Researcher: The target is a nucleotidyltransferase substrate binding protein from Pseudomonadota. Its helical site mixes acidic and basic side chains with nonpolar patches, so a binder must cover greasy surface without stranding charges away from water.

The target sequence is: MSLNFDPMARCIHTLEESLSHLDRCDSSEILHEVFRNAVIKGFELTLEISGKALRKSLQEYTGNPGAVNKLVFKDLFRHAARHEIMTIEEVERWFAYRDSRNDTAHDYGEQFATEVMGMIRTFVKDARHLHRVLEERHGASPKA

The starting nanobody is: EVQLVESGGGLVQAGGSLRLSCVASGITISNRRMAWYRQPPGNERDWVATINSSAEMLADSVKGRFTVSRDNAKNTLYLQMNSLEPEDTATYYCWDRKNKIWGQGTLVTVSS

In silico complex, binder last:
């Protein structure tokens, strides 16, 4: 039985498109700020959907969905390392992504925005890699 | 009370190296989320690097050239900057996210 990771793929694609548009904009244009905000939101959404996708994978992989349902974000990624879905180094980066987002609503200032913009290309690579691993382990494959 | 004091800035030729220091007082930096930011002349502050108990993260623009570290015994945060480019010219600030305290900054000028 395969799992559907299309929602994650769509989030990553939208984020990639937002970043592509931002790269083509002159920083003085109003559209630059629009695409910058879209990239920041895309980071938050992709981070959230990645945790949900990993939870679905762990439920199928380990056979104990009840225990997996109770895991918080960082525990999901610790379990991913134990099941060789990702390396320890990848887990540490995902922890850093989570930490950059989630102190309080009052921390959504310029510091958060500049941090996201400074790491976004590494984040997109990591998200694409995770999606690829999940597809390989659980995704639908064409059958001859 | 809580103070962060940066040092180590200066004038350097492109391709050169500098190490910046941020000495903290009034807090203990071990296991704490600390960051480096920089402000190029006439521009806004940009994130450069973060260190916490789990990881070290560097901005894409400096990855492979800069490293962030700390010495808990000296209560000091470091930024090692290698292969410097003129675009790295900025005032560099250390940042304590918990108390929202900036240092006063240290100027780095990279000449071509």
């Amino acid at each position: 039985m395969s799992l559907n990771f299309d929602p994650m793929a769509r989030c990553i694609h939208t984020l990639e498109e937002s970043l592509s548009h931002l790269d083509r904009c002159d920083s003085s244009e109003i559209l630059h700020e629009v695409f910058r905000n879209a990239v920041i939101k895309g980071f938050e959404l992709t981070l959230e959907i990645s945790g949900k996708a990993l939870r679905k994978s762990l439920q199928e992989y380990t056979g104990n969905p009840g225990a997996v349902n109770k895991l918080v974000f960082k525990d999901l990624f610790r379990h991913a390392a134990r099941h060789e879905i990702m390396t320890i180094e990848e887990v540490e980066r995902w922890f850093a992504y989570r930490d950059s987002r989630n102190d309080t609503a009052h921390d959504y200032g310029e510091q958060f925005a500049t941090e996201v913009m400074g790491m976004i290309r590494t984040f997109v690579k990591d998200a694409r890699h995770l999606h690829r691993v999940l597809e390989e382990r659980h995704g639908a494959s064409p059958k001859a | 009370e809580v103070q962060l004091v940066e040092s180590g800035g200066g004038l350097v030729q492109a391709g050169g190296s500098l190490r910046l220091s941020c000495v903290a007082s009034g807090i203990t930096i071990s296991n704490r989320r600390m960051a480096w930011y920089r402000q190029p002349p006439g521009n806004e502050r940009d994130w450069v690097a973060t260190i916490n108990s789990s990881a070290e993260m560097l901005a894409d623009s400096v990855k492979g050239r800069f490293t962030v570290s700390r010495d808990n015994a000296k209560n000091t945060l470091y930024l090692q900057m290698n292969s410097l480019e003129p675009e790295d010219t900025a005032t560099y600030y250390c940042w304590d996210r918990k108390n929202k305290i900036w240092g006063q900054g240290t100027l780095v000028t990279v000449s071509s």

Modeller: Numbering runs sequentially along each chain, without an antibody scheme. Initially, the binder's CDR2 meets target A96, D99 and M119, CDR1 pairs with target E115, and CDR3 with target D107. Framework W47 lies against the target helix bearing G118. Every structure and verdict here reflects a computed view of the interface rather than a laboratory measurement.

Researcher: Each mutant is built from and compared with the best design so far, the reference. Does A59->N in CDR2 make the binder less effective?

Modeller: No, it is predicted to be more effective, and becomes the reference. Both side chains rest on target G118, but binder K63 gains a hydrogen bond to target T122, so the benefit may be indirect.

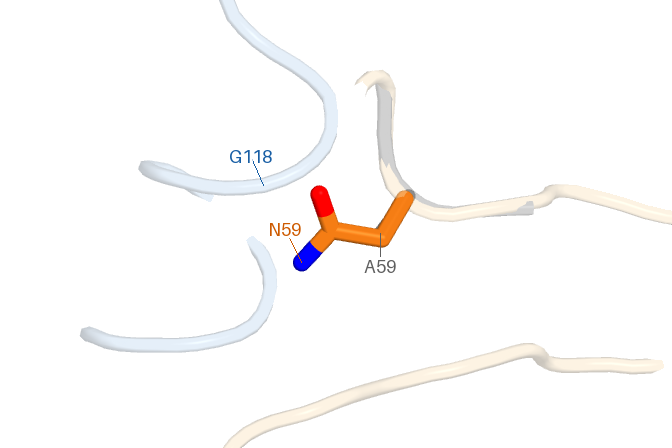
A59->N beside target G118, with the old side chain gray, the new one orange and the target blue. Here and below, any dashes link polar atoms that lie close in one sampled model; only those that persist from model to model count as bonds in the text.

Researcher: Is reverting N59->A, with K98->G and K100->N in CDR3, a help, a hindrance or neither?

Modeller: A large predicted hindrance. In the reference, binder K100 forms a salt bridge with target D107, while K98 has no stable partner. The mutant cannot be placed reliably, so there are no new contacts to show which swap matters.

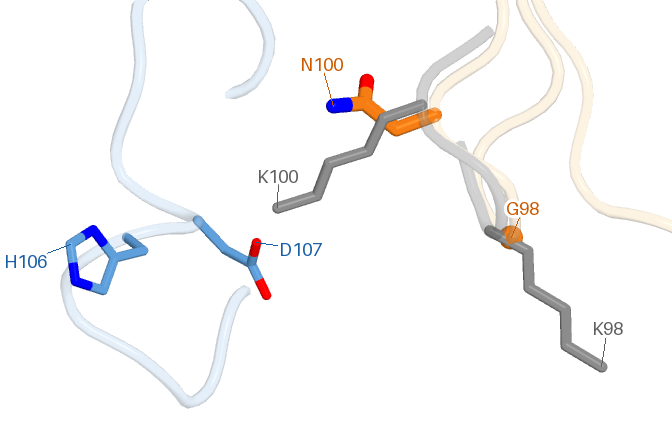
K100->N and K98->G overlaid on the reference pose, near target H106 and D107.

Researcher: What does A55->G in CDR2 do to affinity?

Modeller: It reduces predicted affinity. The alanine leans on target E92, whereas glycine keeps no consistent contact. In this background, losing the methyl group probably costs packing and may loosen the loop.

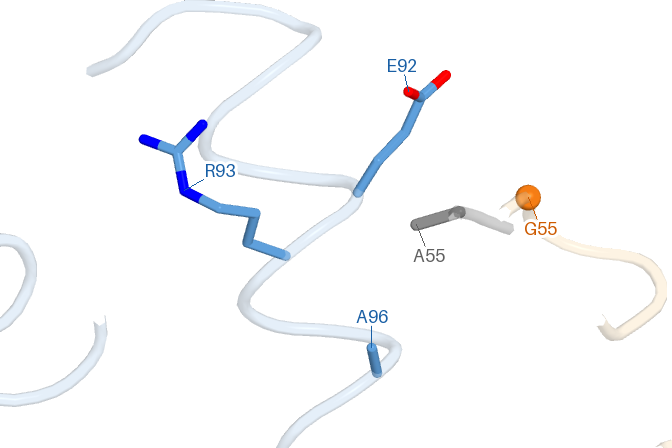
A55->G with target E92, R93 and A96.

Researcher: Give a verdict on M57->V with N59->Y, both in CDR2: tighter, looser or the same?

Modeller: Much looser, as modelled. Binder M57 lies across target R93, A96, Y97 and M119, and N59 against target G118. Valine has less reach and tyrosine needs more room, but without a dependable mutant structure neither can be singled out.

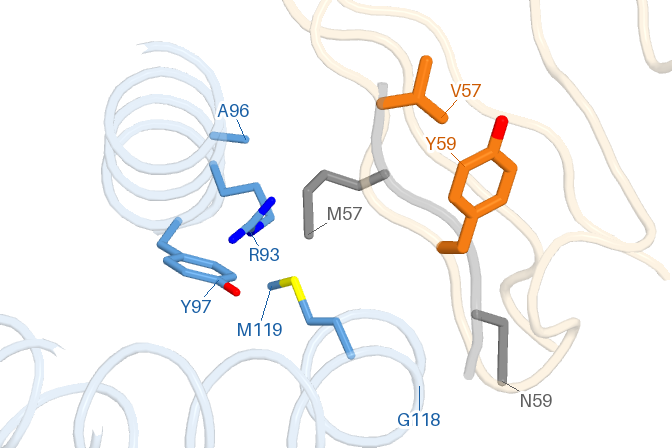
M57->V and N59->Y overlaid on the reference pose, near target A96, Y97, G118 and M119.

Researcher: Do R33->Q in CDR1, N59->K and R97->S in CDR3 weaken the binder?

Modeller: Yes, predicted binding is far weaker. Binder R33 has a salt bridge to target E115, and R97 hydrogen-bonds to target N102 and the backbone of D99 and R101. Shorter, neutral replacements might forfeit these links, though the mutant's position is too uncertain to tell.

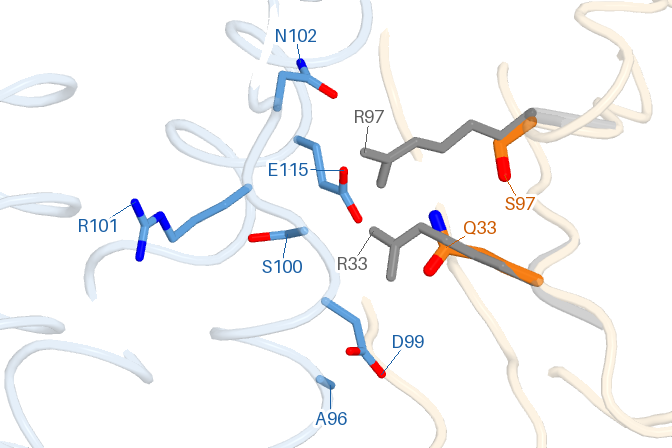
R33->Q and R97->S overlaid on the reference pose, near target D99, R101, N102 and E115.

Researcher: Do R33->L and the CDR2 swaps N52->T and E56->R help or hinder?

Modeller: They help in the prediction, and all three carry forward. L33 gives up the salt bridge to target E115 and only grazes target D99. T52 keeps asparagine's hydrogen bond to D99 and adds packing, while R56 brushes target A96 where glutamate had no regular partner. Binder S54 also gains a hydrogen bond to D99, and A55 settles against target F95 and A96. A better seated CDR2 may explain the joint gain.

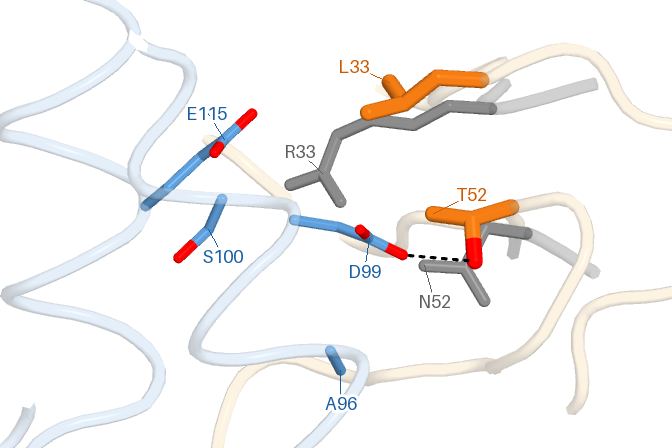
R33->L and N52->T with target A96, D99, S100 and E115.

Researcher: What does K100->N alone do to affinity?

Modeller: It raises computed affinity and joins the reference. The salt bridge to target D107 disappears with no lasting replacement, and binder R97 loses its bridge to target E115. These contacts do not explain the improvement.

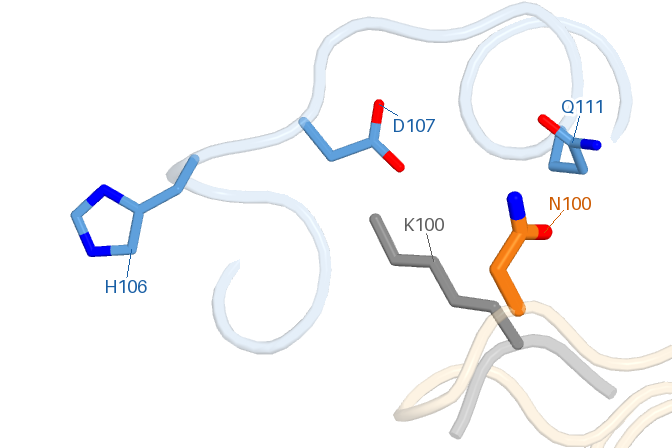
K100->N with target H106, D107 and Q111.

Researcher: Is binding tighter, looser or the same with A55->L and M57->K?

Modeller: It is expected to be far looser. Binder A55 fits against target F95 and A96, and M57 against target A96, Y97 and M119. No trustworthy arrangement emerges for the mutant. Leucine may crowd this patch, or lysine may bring an unpaired charge into it.

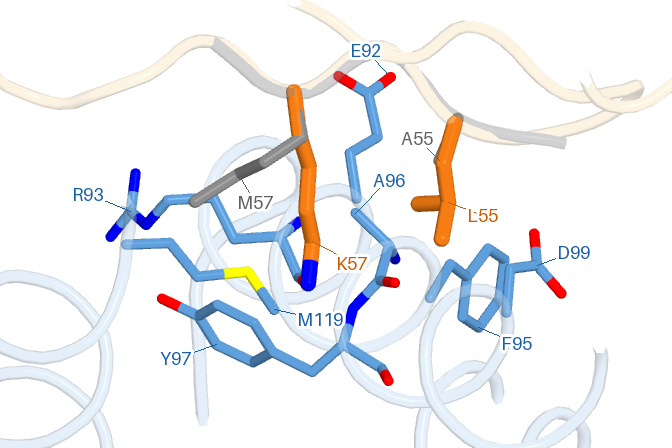
M57->K and A55->L overlaid on the reference pose, near target F95, A96, Y97 and M119.

Researcher: Does L33->Y with T52->V render the binder less effective?

Modeller: Yes, much less effective in the model. Y33 trades a glancing contact with target D99 for packing on target E115 and M119. V52 rests on target A96 but lacks the hydroxyl that bonded to D99. Binder S54 loses its hydrogen bonds to target K74 and D99, and T50 its bond to E115. That polar network seems to outweigh the added packing and binder R97's restored bridge to E115.

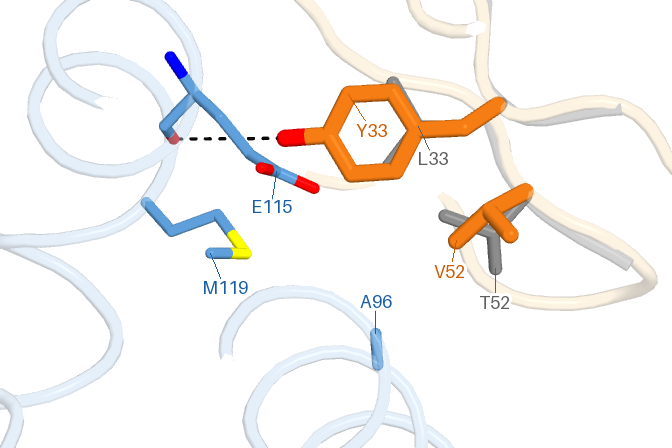
L33->Y and T52->V near target A96, E115 and M119, with the old binder overlaid on the new pose.

Researcher: Are L33->K, N59->D and the CDR3 swap W95->Y a help or a hindrance?

Modeller: A major hindrance, by prediction. K33 gains a salt bridge to target E115 and a hydrogen bond to the backbone of target D99. D59 and Y95 preserve packing on target G118 and Q111, respectively, while binder D60 leaves target M119. The contacts offer no clear reason for so large a drop.

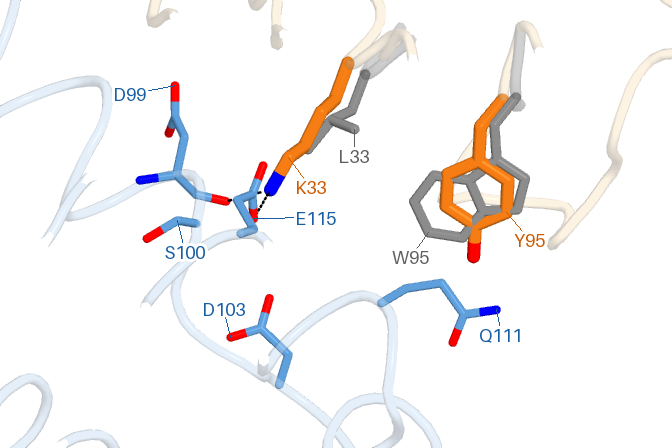
L33->K and W95->Y with target D99, Q111 and E115.

Researcher: What do A55->G and M57->V together do to affinity?

Modeller: They raise predicted affinity, giving a new reference. The binder shifts: G55 only skims target F95 and A96, where alanine packed, and V57 keeps target A96 and Y97 while exchanging M119 for R93 and T122. Binder L33 now nestles against target S100 and E115. Glycine alone was unfavorable earlier, so its effect appears to depend on its neighbors; two smaller residues may let the loop reseat.

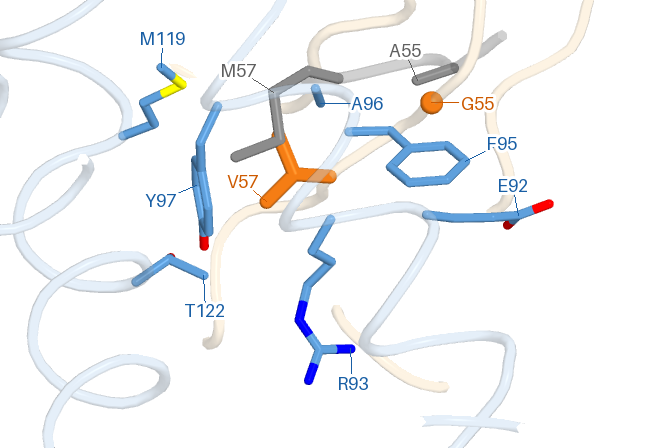
M57->V and A55->G with target R93, F95, A96, Y97, M119 and T122.

Researcher: Your verdict on R56->N with W95->Q: tighter, looser or the same?

Modeller: Far looser, as computed. Binder R56 holds target E92 through a salt bridge and a backbone hydrogen bond, whereas asparagine hardly reaches it. W95 covers target Q111, T114 and E115, whereas glutamine offers a hydrogen bond to Q111. Either loss could contribute.

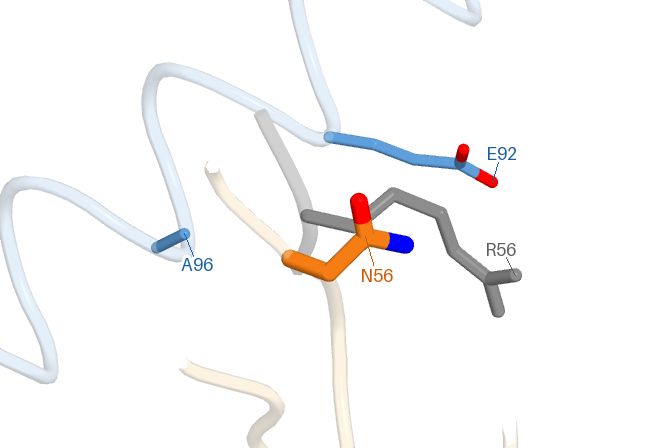
R56->N with target E92 and A96.

Researcher: Does G55->R make the binder less effective?

Modeller: Yes, predicted binding falls sharply. The glycine sits lightly against target E92, F95, A96 and D99, and the mutant finds no convincing placement. Despite the nearby acids, there is probably too little room for arginine.

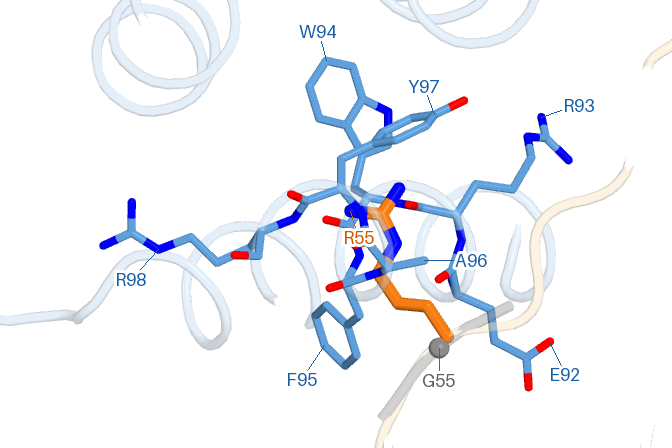
G55->R overlaid on the reference pose, near target E92, F95 and A96.

Researcher: Is R97->H a help, a hindrance or neither?

Modeller: A hindrance in the model. Arginine lies along target S100, Q111 and E115, bonding to the backbone of S100 and pairing with the charge of E115. Histidine retains only the packing on Q111. Being shorter and mostly neutral, it presumably cannot span that gap.

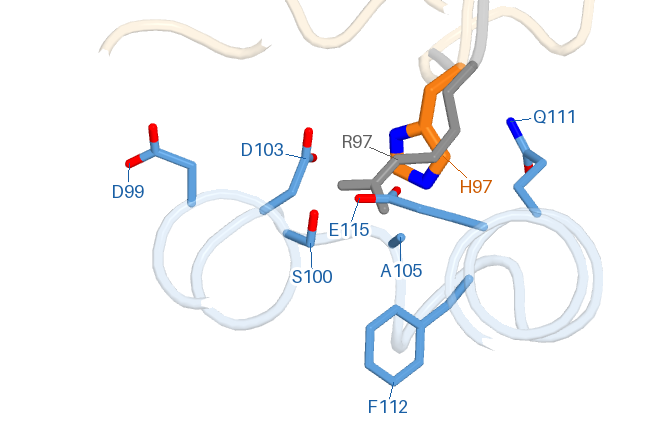
R97->H with target S100, Q111 and E115.

Researcher: How does S54->D in CDR2 affect affinity?

Modeller: It greatly reduces expected affinity. Serine's hydroxyl can both donate and accept hydrogen bonds, and it engages target K74 and D99. Aspartate makes a salt bridge with K74 but puts negative charge beside D99. That repulsion and the lost bonds likely outweigh the bridge.

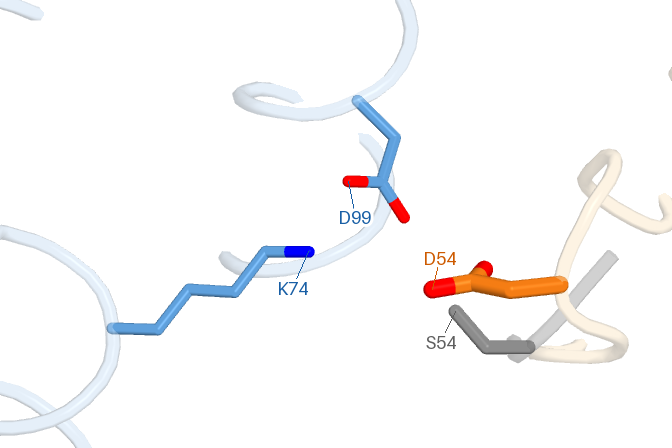
S54->D near target K74 and D99, with the old binder overlaid on the new pose.

Researcher: Tighter, looser or the same for W95->G?

Modeller: About the same in the prediction, so the reference stays. Glycine abandons tryptophan's packing on target Q111, T114 and E115. The binder moves, bringing its L33 onto target D99 and D103 and its Y37 into a hydrogen bond with E115, which may compensate. This tolerance hints that R56->N was the costly partner of W95->Q, without proving it.

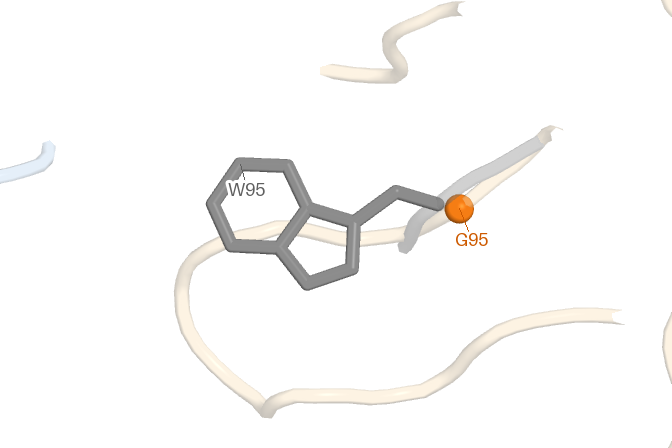
W95->G with the old binder overlaid on the new pose and no target residue close enough to draw.

Researcher: Does K98->Q render the binder less effective?

Modeller: No, it is modelled as about equally effective, and the reference is unchanged. Lysine merely brushes target Y108 and Q111, and glutamine brushes Q111, so little seems to be at stake.

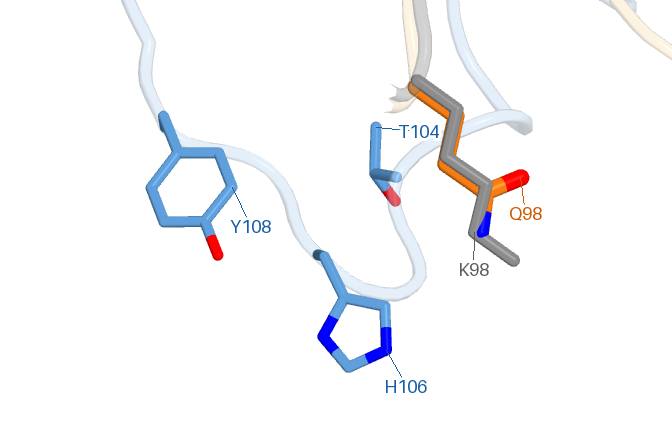
K98->Q with target T104, H106 and Y108.

Researcher: Does T52->N with G55->L help or hinder?

Modeller: It strongly hinders predicted binding. Binder T52 sits against target A96 and hydrogen-bonds to target D99, with G55 skimming the same helix. The mutant has no reliable bound structure. Crowding by leucine would fit the other bulky swaps at 55, but asparagine may contribute too.

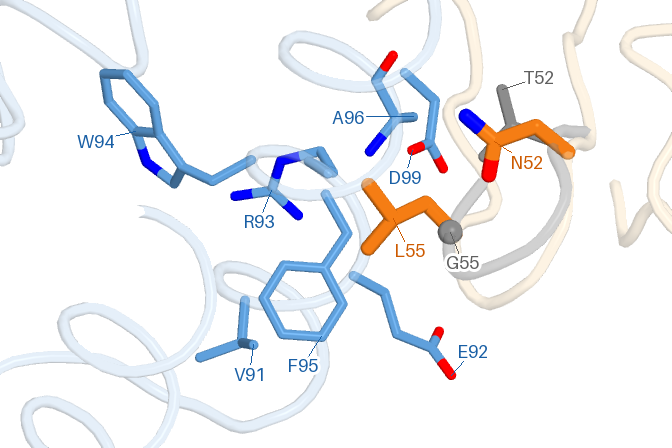
T52->N and G55->L overlaid on the reference pose, near target E92, F95, A96 and D99.

Researcher: Which design is best overall?

Modeller: The one carrying R33->L, N52->T, A55->G, E56->R, M57->V, A59->N and K100->N. It is predicted to bind far better than the start, with a confidently modelled interface.

Its sequence is: EVQLVESGGGLVQAGGSLRLSCVASGITISNRLMAWYRQPPGNERDWVATITSSGRVLNDSVKGRFTVSRDNAKNTLYLQMNSLEPEDTATYYCWDRKNNIWGQGTLVTVSS

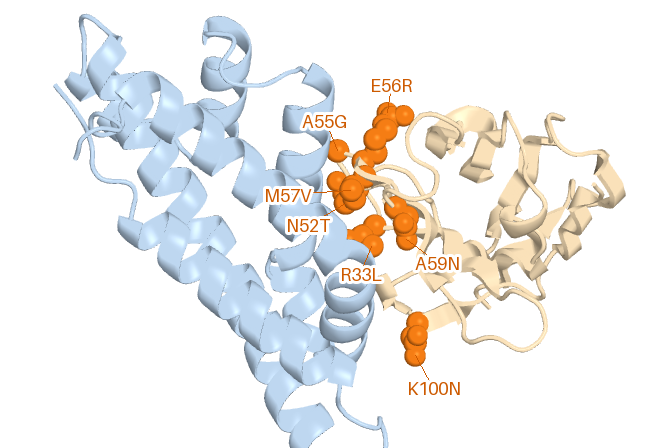
The whole final complex, with the target pale blue, the binder pale orange and side chains that differ from the start as orange spheres.

Researcher: What does this target want from a binder?

Modeller: The predictions favor a compact CDR2 against the target helix running through E92 and D99. That means small hydroxyl side chains at binder 52, 53 and 54 to engage target D99, with S54 also reaching target K74. They favor glycine at 55 when paired with valine at 57, arginine at 56 facing target E92, and asparagine over alanine at 59.

Beyond CDR2, the favored binder has leucine at 33 against target S100 and E115, a long cationic arginine at 97 spanning those same residues, and asparagine rather than lysine at 100. Several of these preferences come only from combined swaps. Framework Y37, W47 and D60 add contacts but are untested, while W95->G and K98->Q are tolerated.

The predictions argue against bulk at binder 55, negative charge at 54 and shortening R97. They also caution against choosing swaps for salt bridges alone, since mutants here can gain one and fare worse, or lose one and fare better.